# Interface substitutions in a minibinder designed against ClpS

Target, the cyanobacterial ATP-dependent Clp protease adapter protein ClpS: MSTQVINKPDTKSNTKRRHDPGYKVLLHNDSYNTMEYVVQVLMETVSLSEPQAVSVMMETHQTGVGLVTTCALEHAEFYCESLKSRGLTSTIEPAE

Starting design, a 64-residue minibinder: MSLSPFNEEILEENRDRILLRILIREYEEAEREGDEERMARAFSNLTALAAELAERRARRRAAQ

Co-folded model of the target and the binder:
């Protein structure tokens, strides 16, 4: 009976995302927020471990930009908006 | 019992936060003073500590 719906939900619907590298969520340096606050926000909003959050914060501070995570566009947009709502400067870009 | 495994984990996490905070402050102070050698040392120590804490946290979860 239900041949098309039950067989494979991924047949035709995923043709253009065969290999989607996702989007980078980037954090940009600023002089307003303390390093401790940046670490706290990364842990709370992106669920980074404490060491991961420290690594991102240090990269951002030292080089001007840090890679927070790479994920699907919808999640990347959500993280970026959440970071901005907490007072941080964030952008996203294609992982390629 | 005052120190369950859960409470010990919280105390360890607090100690880790304090250590990371001290090193972050050292980096920021060195940066304000333009002391490149202290900045490099603080950065190296922060990177090493963060890696060690990540490894320790993973090991502790596997042992539970």
């Amino acid at each position: 009976m239900s041949t098309q719906v039950i067989n494979k939900p991924d047949t035709k619907s995923n043709t253009k995302r065969r290999h989607d590298p996702g989007y980078k969520v980037l954090l940009h340096n600023d002089s307003y927020n303390t390093m401790e606050y940046v670490v706290q926000v990364l842990m709370e909003t992106v669920s980074l471990s404490e060491p991961q959050a420290v690594s991102v914060m240090m990269e951002t501070h030292q080089t001007g930009v840090g890679l927070v995570t790479t994920c699907a566009l919808e999640h990347a947009e959500f993280y970026c908006e959440s970071l901005k709502s907490r007072g941080l400067t964030s952008t996203i870009e294609p992982a390629e | 019992m005052s120190l369950s495994p859960f409470n010990e984990e919280i105390l360890e996490e607090n100690r880790d936060r304090i250590l990371l905070r001290i090193l972050i402050r050292e980096y920021e102070e060195a940066e304000r003073e333009g002391d490149e050698e202290r900045m490099a040392r603080a950065f190296s120590n922060l990177t090493a500590l963060a890696a060690e804490l990540a490894e320790r946290r993973a090991r502790r979860r596997a042992a539970q």

The site on ClpS was largely helical. It combined nonpolar residues (Met35, Val39, Pro51, Val54, Met57, Met58) with polar ones (Thr34, Ser55, His61, Gln62) and the acidic Glu36 and Glu50. All structures and binding outcomes were computed predictions, untested by experiment.

Each binder mutant was compared with the working design, the best obtained up to that point. Below, ClpS residues are marked as the target's, and all others belong to the binder.

## 1. Asp16His and Tyr27His

Both substitutions lay in helix 1 of the starting design, which had no reliable placement on the target and thus no assignable contacts. The mutant ranked worse and was dropped. Its placement was also uncertain, leaving no structural explanation.

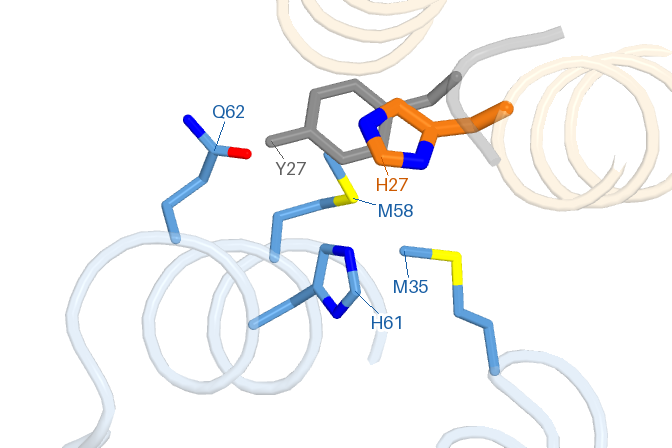
Tyr27His is shown with target Met35, Met58, His61 and Gln62, with the old side chain in gray, the new one in orange and target residues in blue. The close-ups each come from a single predicted structure, whose polar contacts are dashed; the description keeps to bonds found in a majority of the models.

## 2. Phe43Trp and Thr47Ser

Phe43 and Thr47, a turn apart in helix 2, likewise had no defined partners. This mutant ranked far better and became the working design. The binder now adopted a defined position, with Trp43 against target Met58, His61 and Gln62, and Ser47 grazing target Met58. The broad indole ring plausibly supplied an anchor, although the substitutions were not tested separately.

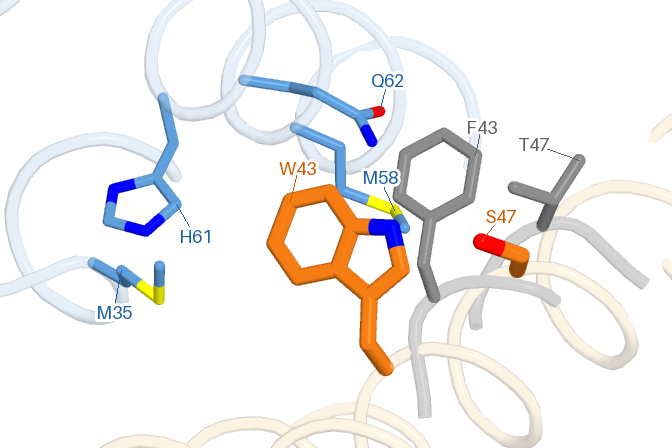
Phe43Trp and Thr47Ser are shown with target Met35, Met58, His61 and Gln62.

## 3. Glu31Leu and Leu53Val

Glu31 in helix 1 made marginal contact with target His61, while Leu53 in helix 2 rested on target Pro51. The predicted effect was neutral, and neither substitution was kept. Leu31 had no persistent partner, and Val53 still met the proline. Arg57 replaced Arg21 in a salt bridge to target Glu50, so gains and losses may have balanced.

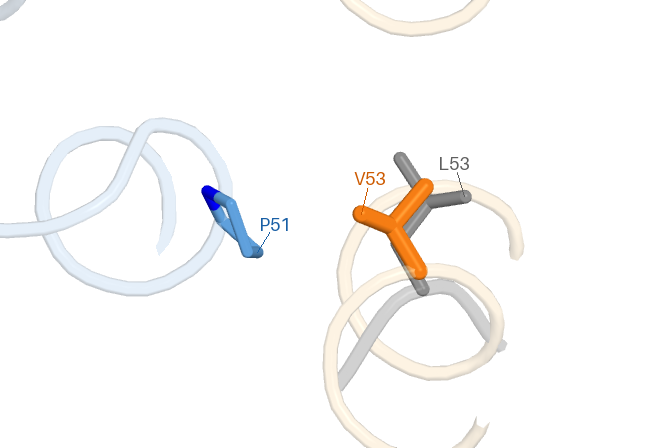
Leu53Val is shown beside target Pro51.

## 4. Arg25Glu

Arg25 in helix 1 formed a salt bridge with target Glu36. With the charge reversed, the binder was predicted to bind more weakly, and arginine was retained. Glu25 sat close to the target carboxylate, probably turning attraction into repulsion. Arg21 also lost its hydrogen bond to target Gln40, and Glu28 its contact with target Thr34.

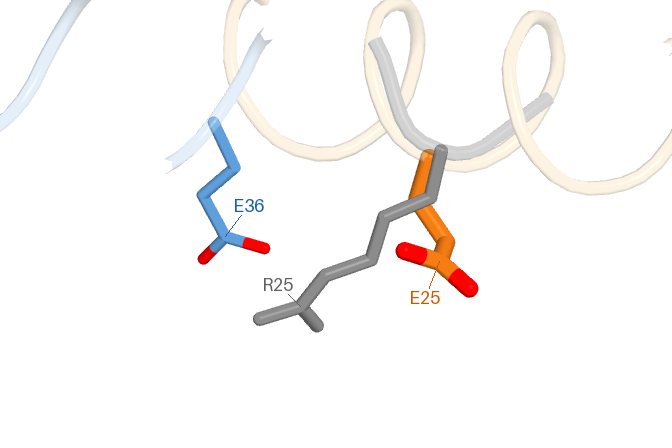
Arg25Glu is shown beside target Glu36.

## 5. Glu28Lys and Arg57Lys

Glu28 in helix 1 lay against target Thr34 and Met35 and hydrogen-bonded to the latter's backbone, near the like-charged target Glu36. Arg57 in helix 2 only brushed target Ser49. The double mutant ranked far worse and was discarded. It could not be placed reliably. Lysine cannot accept a hydrogen bond from a backbone amide as glutamate can, which may have mattered, but Arg57Lys could also have contributed.

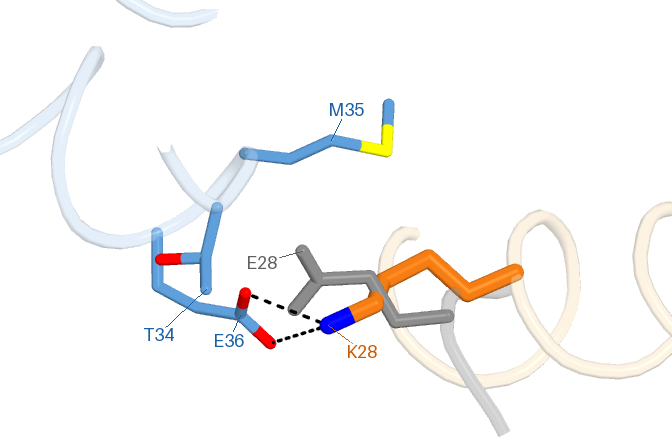
Glu28Lys is shown with target Thr34, Met35 and Glu36.

## 6. Trp43Arg

Trp43 covered target Met58, His61 and Gln62. Arginine here was predicted to destabilize the complex severely, so tryptophan stayed. Arg43 reached target Met58 and Gln62 but missed the histidine. Although Glu31 gained a hydrogen bond to target His61, Arg21 lost its bond to target Gln40 and Leu46 left target Val54. A flexible, charged chain appeared to be a poor replacement for a broad aromatic surface.

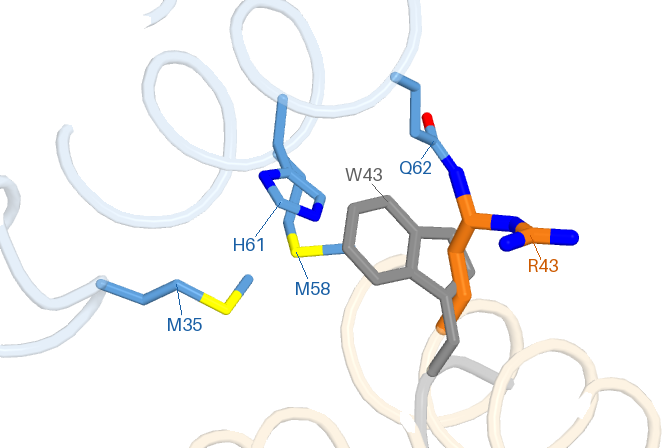
Trp43Arg is shown with target Met35, Met58, His61 and Gln62.

## 7. Glu28Leu and Leu46Pro

Glu28 engaged target Thr34 and Met35, including the backbone of the latter, and Leu46 in helix 2 sat on target Val54 and Met58. The predicted effect was strongly negative, and the pair was rejected. No dependable binding arrangement emerged. A leucine side chain cannot form hydrogen bonds, and proline tends to disrupt helices, so either substitution could have been responsible.

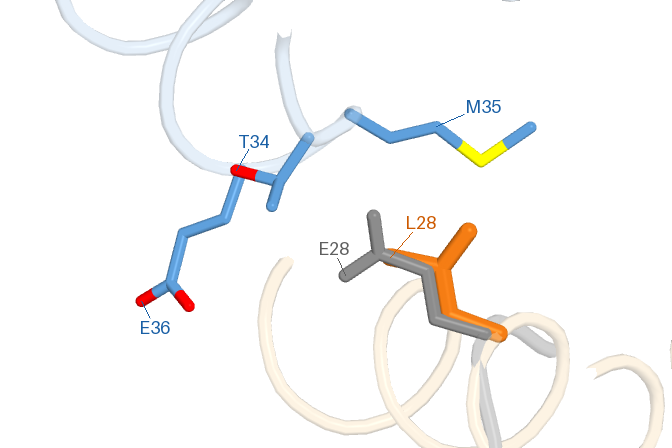
Glu28Leu, superimposed on the earlier design's pose, is shown with target Thr34, Met35 and Glu36.

## 8. Arg17Gly and Trp43Tyr

Arg17 in helix 1 lay along target Glu50 and formed a salt bridge with it, while Trp43 contacted target Met58, His61 and Gln62. Weaker binding was predicted, and the working design was unchanged. Gly17 scarcely reached target Glu50, Tyr43 retained target Met58 and Gln62 but not His61, and Arg21 lost its hydrogen bond to target Gln40. Both the missing charge and the smaller ring were plausible causes.

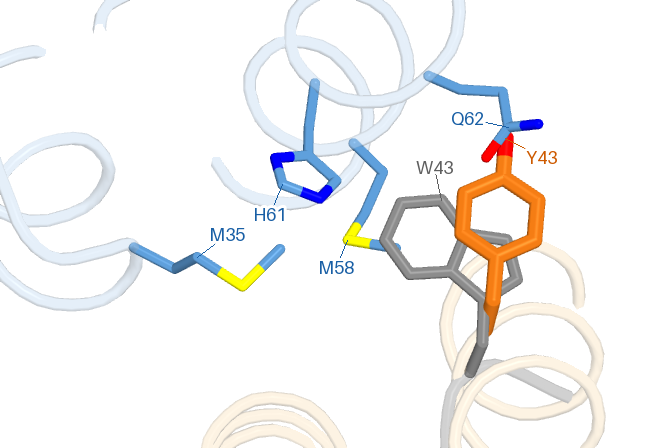
Trp43Tyr is shown with target Met35, Met58, His61 and Gln62.

## 9. Glu28Arg

This substitution reversed the charge of Glu28, which bonded to the backbone of target Met35 and lay near target Glu36. The mutant ranked far worse and was set aside. The binder no longer had a well-defined position, suggesting that the glutamate's packing and hydrogen bond outweighed any repulsion from the neighboring acid.

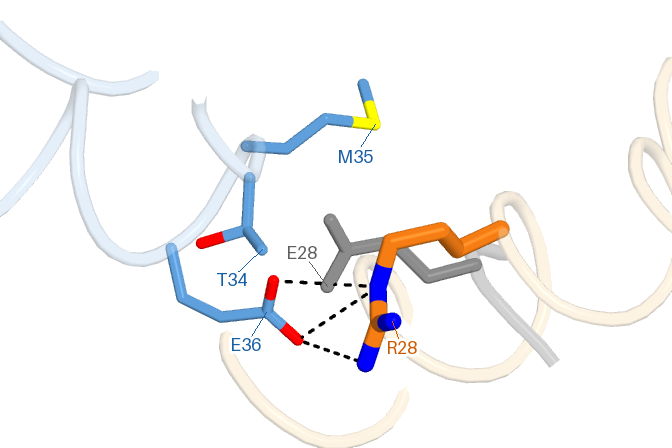
Glu28Arg is shown with target Thr34, Met35 and Glu36.

## 10. Tyr27Trp

Tyr27 in helix 1 leaned on target Met35 and His61 and hydrogen-bonded to the histidine. The predicted effect of tryptophan was negative, and tyrosine was kept. Trp27 touched the same residues without the hydrogen bond, while Trp43 gained contact with target Met35. The added packing apparently did not make up for the lost polar interaction.

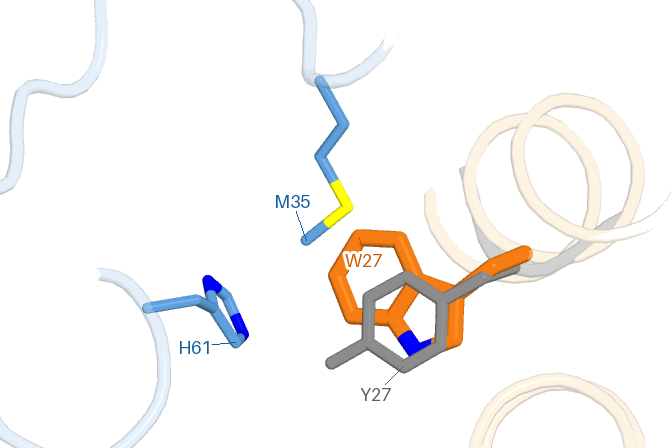
Tyr27Trp is shown with target Met35 and His61.

## 11. Leu46Phe

Leu46 occupied the nonpolar surface formed by target Val54 and Met58. The phenylalanine mutant was predicted to bind much more weakly and was not carried forward. Phe46 kept these partners and added target Met57, but Glu28 lost contact with target Thr34. The bulkier ring may have shifted the binder, although the contacts alone did not account for so large a penalty.

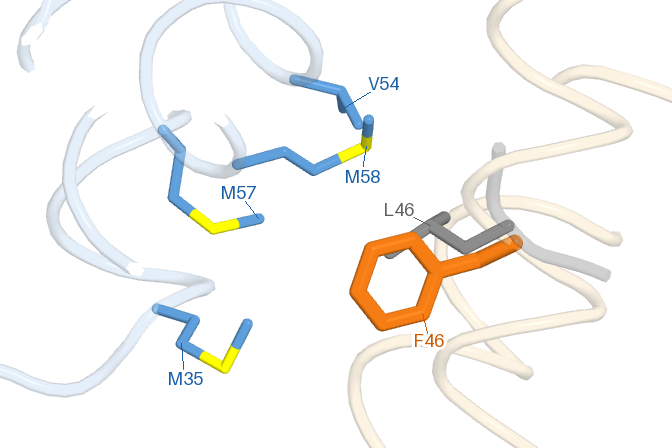
Leu46Phe is shown with target Met35, Val54, Met57 and Met58.

## 12. Ala50Val

Ala50 in helix 2 made only light contact with target Val54 and Ser55. Valine was predicted to stabilize the complex and entered the working design. Val50 sat firmly against target Val54, and its additional methyl groups probably filled space that alanine had left open.

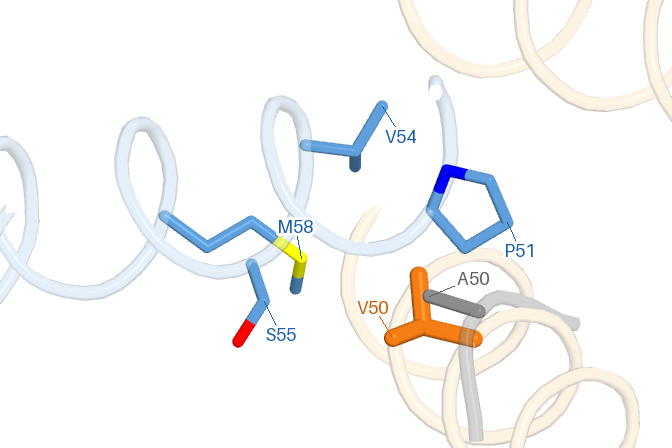
Ala50Val is shown with target Pro51, Val54, Ser55 and Met58.

## 13. Leu46Ala

With Val50 present, Leu46 still contacted target Val54 and Met58. The alanine mutant ranked worse, so leucine remained. Ala46 reached only target Met58, while Ile24 in helix 1 picked up contact with target Val54. The shorter side chain likely buried too little of this nonpolar patch.

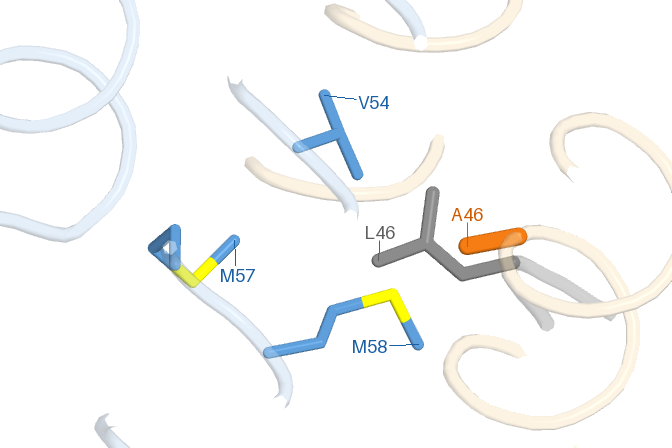
Leu46Ala is shown with target Val54, Met57 and Met58.

## 14. Leu46Phe with Val50 present

Phenylalanine again replaced the leucine lying on target Val54 and Met58, this time a helical turn from Val50. A large destabilization was predicted, and the mutant was rejected. It had no reliable docking geometry. Together with the alanine result, this suggested that position 46 suited a nonpolar side chain of intermediate size.

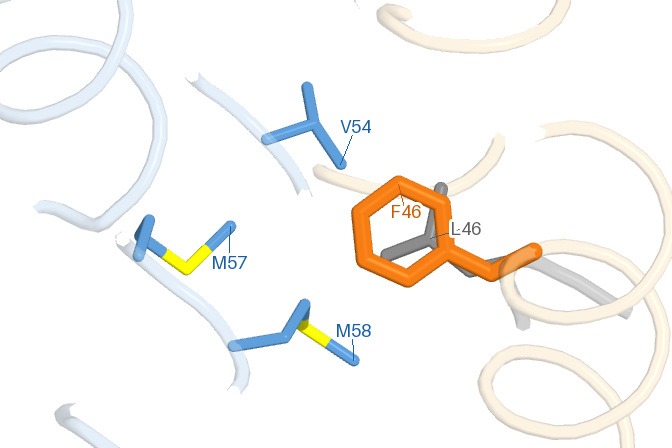
Leu46Phe is shown with target Val54, Met57 and Met58.

## 15. Glu31Met

Glu31 only skimmed target His61. Methionine left the ranking essentially unchanged and was not adopted. Its contact with the histidine was equally faint, consistent with a peripheral position where neither charge nor nonpolar bulk mattered much.

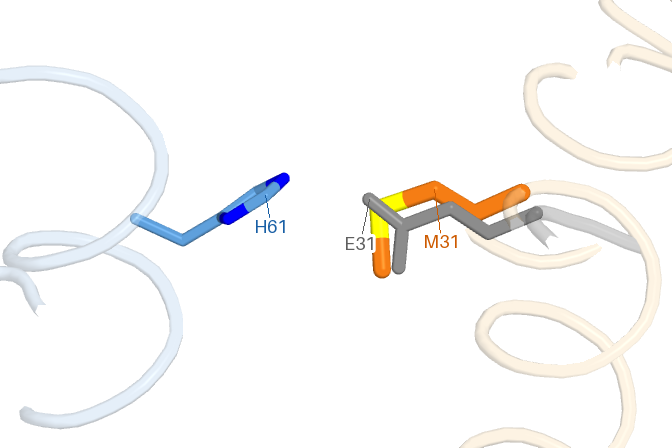
Glu31Met is shown beside target His61.

## 16. Arg21Asn and Trp43Val

Arg21 in helix 1 formed salt bridges with target Glu36 and Glu50 and a hydrogen bond with target Gln40. Trp43 lay across target Met58, His61 and Gln62. Replacing both had a strongly negative predicted effect, and neither change was kept. The binder's placement became uncertain. Asparagine lacks arginine's charge and reach, and valine offers much less surface than tryptophan, but their effects could not be separated.

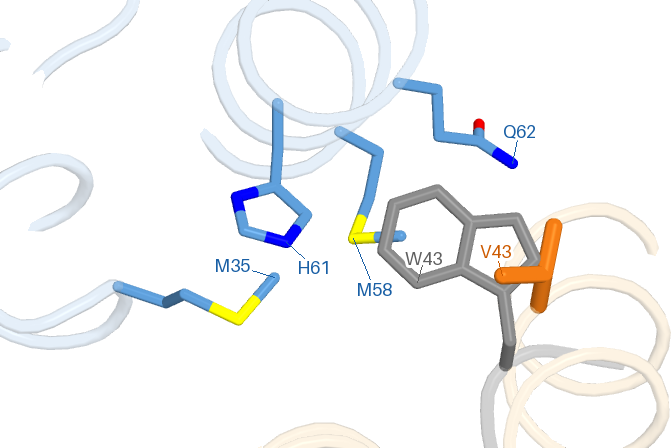
Trp43Val is shown with target Met35, Met58, His61 and Gln62.

## 17. Leu53Ile and Arg57Glu

Leu53 contacted target Pro51, whereas Arg57 had no consistent partner in the working design. The mutant was predicted to bind more tightly, and both substitutions were carried forward. Ile53 remained on the proline, and Glu57 made no lasting target contact. Elsewhere, Val50 settled against target Ser55, and Arg21 packed against target Glu50 while giving up its bonds to target Glu36 and Gln40. A subtle repositioning may have helped, but neither substitution could be credited alone.

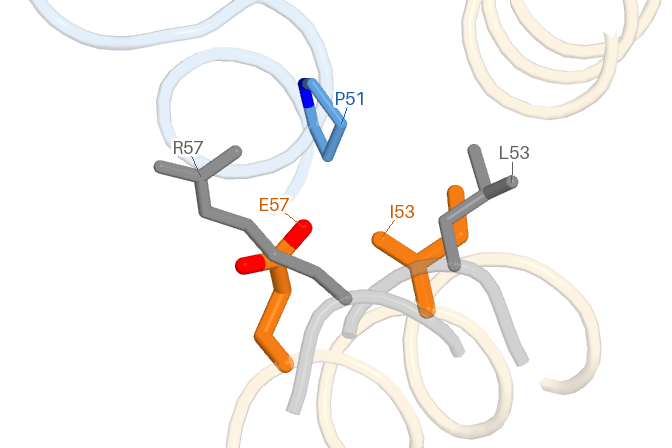
Leu53Ile and Arg57Glu are shown with target Pro51.

## 18. Glu28Arg with Val50, Ile53 and Glu57 present

In the updated working design, Glu28 still touched target Thr34 and Met35 and held its backbone hydrogen bond, close to target Glu36. The arginine mutant ranked worse and was not retained. This time Arg28 formed a salt bridge with target Glu36, but the glutamate's packing and hydrogen bond disappeared, as did the packing of Arg21 against target Glu50. The new charge pair seemed to be worth less than the interactions it displaced.

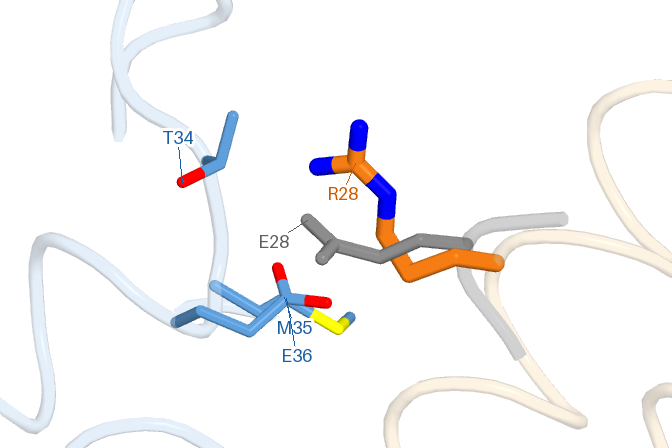
Glu28Arg is shown with target Thr34, Met35 and Glu36.

## Final design and interface preferences

Mutant 17 was the best design overall and ranked far better than the start, with a confidently predicted interface. It carried Phe43Trp, Thr47Ser, Ala50Val, Leu53Ile and Arg57Glu.

Final sequence: MSLSPFNEEILEENRDRILLRILIREYEEAEREGDEERMARAWSNLSALVAEIAEREARRRAAQ

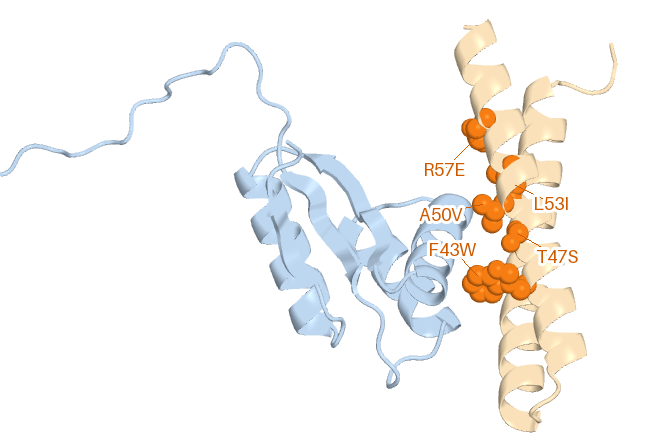
The whole final complex is shown with the target in pale blue, the binder in pale orange and the side chains that differ from the start as orange spheres.

On helix 2, the predictions favored a nonpolar face with closely matched side-chain sizes. Tryptophan at 43 spanned target Met58, His61 and Gln62, and leucine at 46 rested on target Met58. Valine at 50 met target Val54 and Ser55, and a branched aliphatic residue at 53 covered target Pro51.

On helix 1, they favored specific polar partners: arginine at 25 for target Glu36, tyrosine at 27 for target His61, and glutamate at 28 for the backbone of target Met35. Arg17 and Arg21 lay against target Glu50, although each was changed only alongside another substitution. Leu20 contacted target Glu50, Pro51 and Val54, and Ile24 contacted target Met35, Glu36, Val54 and Met57, but neither was varied.

Position 31 appeared tolerant. The predictions disfavored replacing Trp43, enlarging or shortening Leu46, and placing an acid at 25 or tryptophan at 27. They also disfavored trading the backbone hydrogen bond at 28 for a positive charge, even where that charge formed a salt bridge.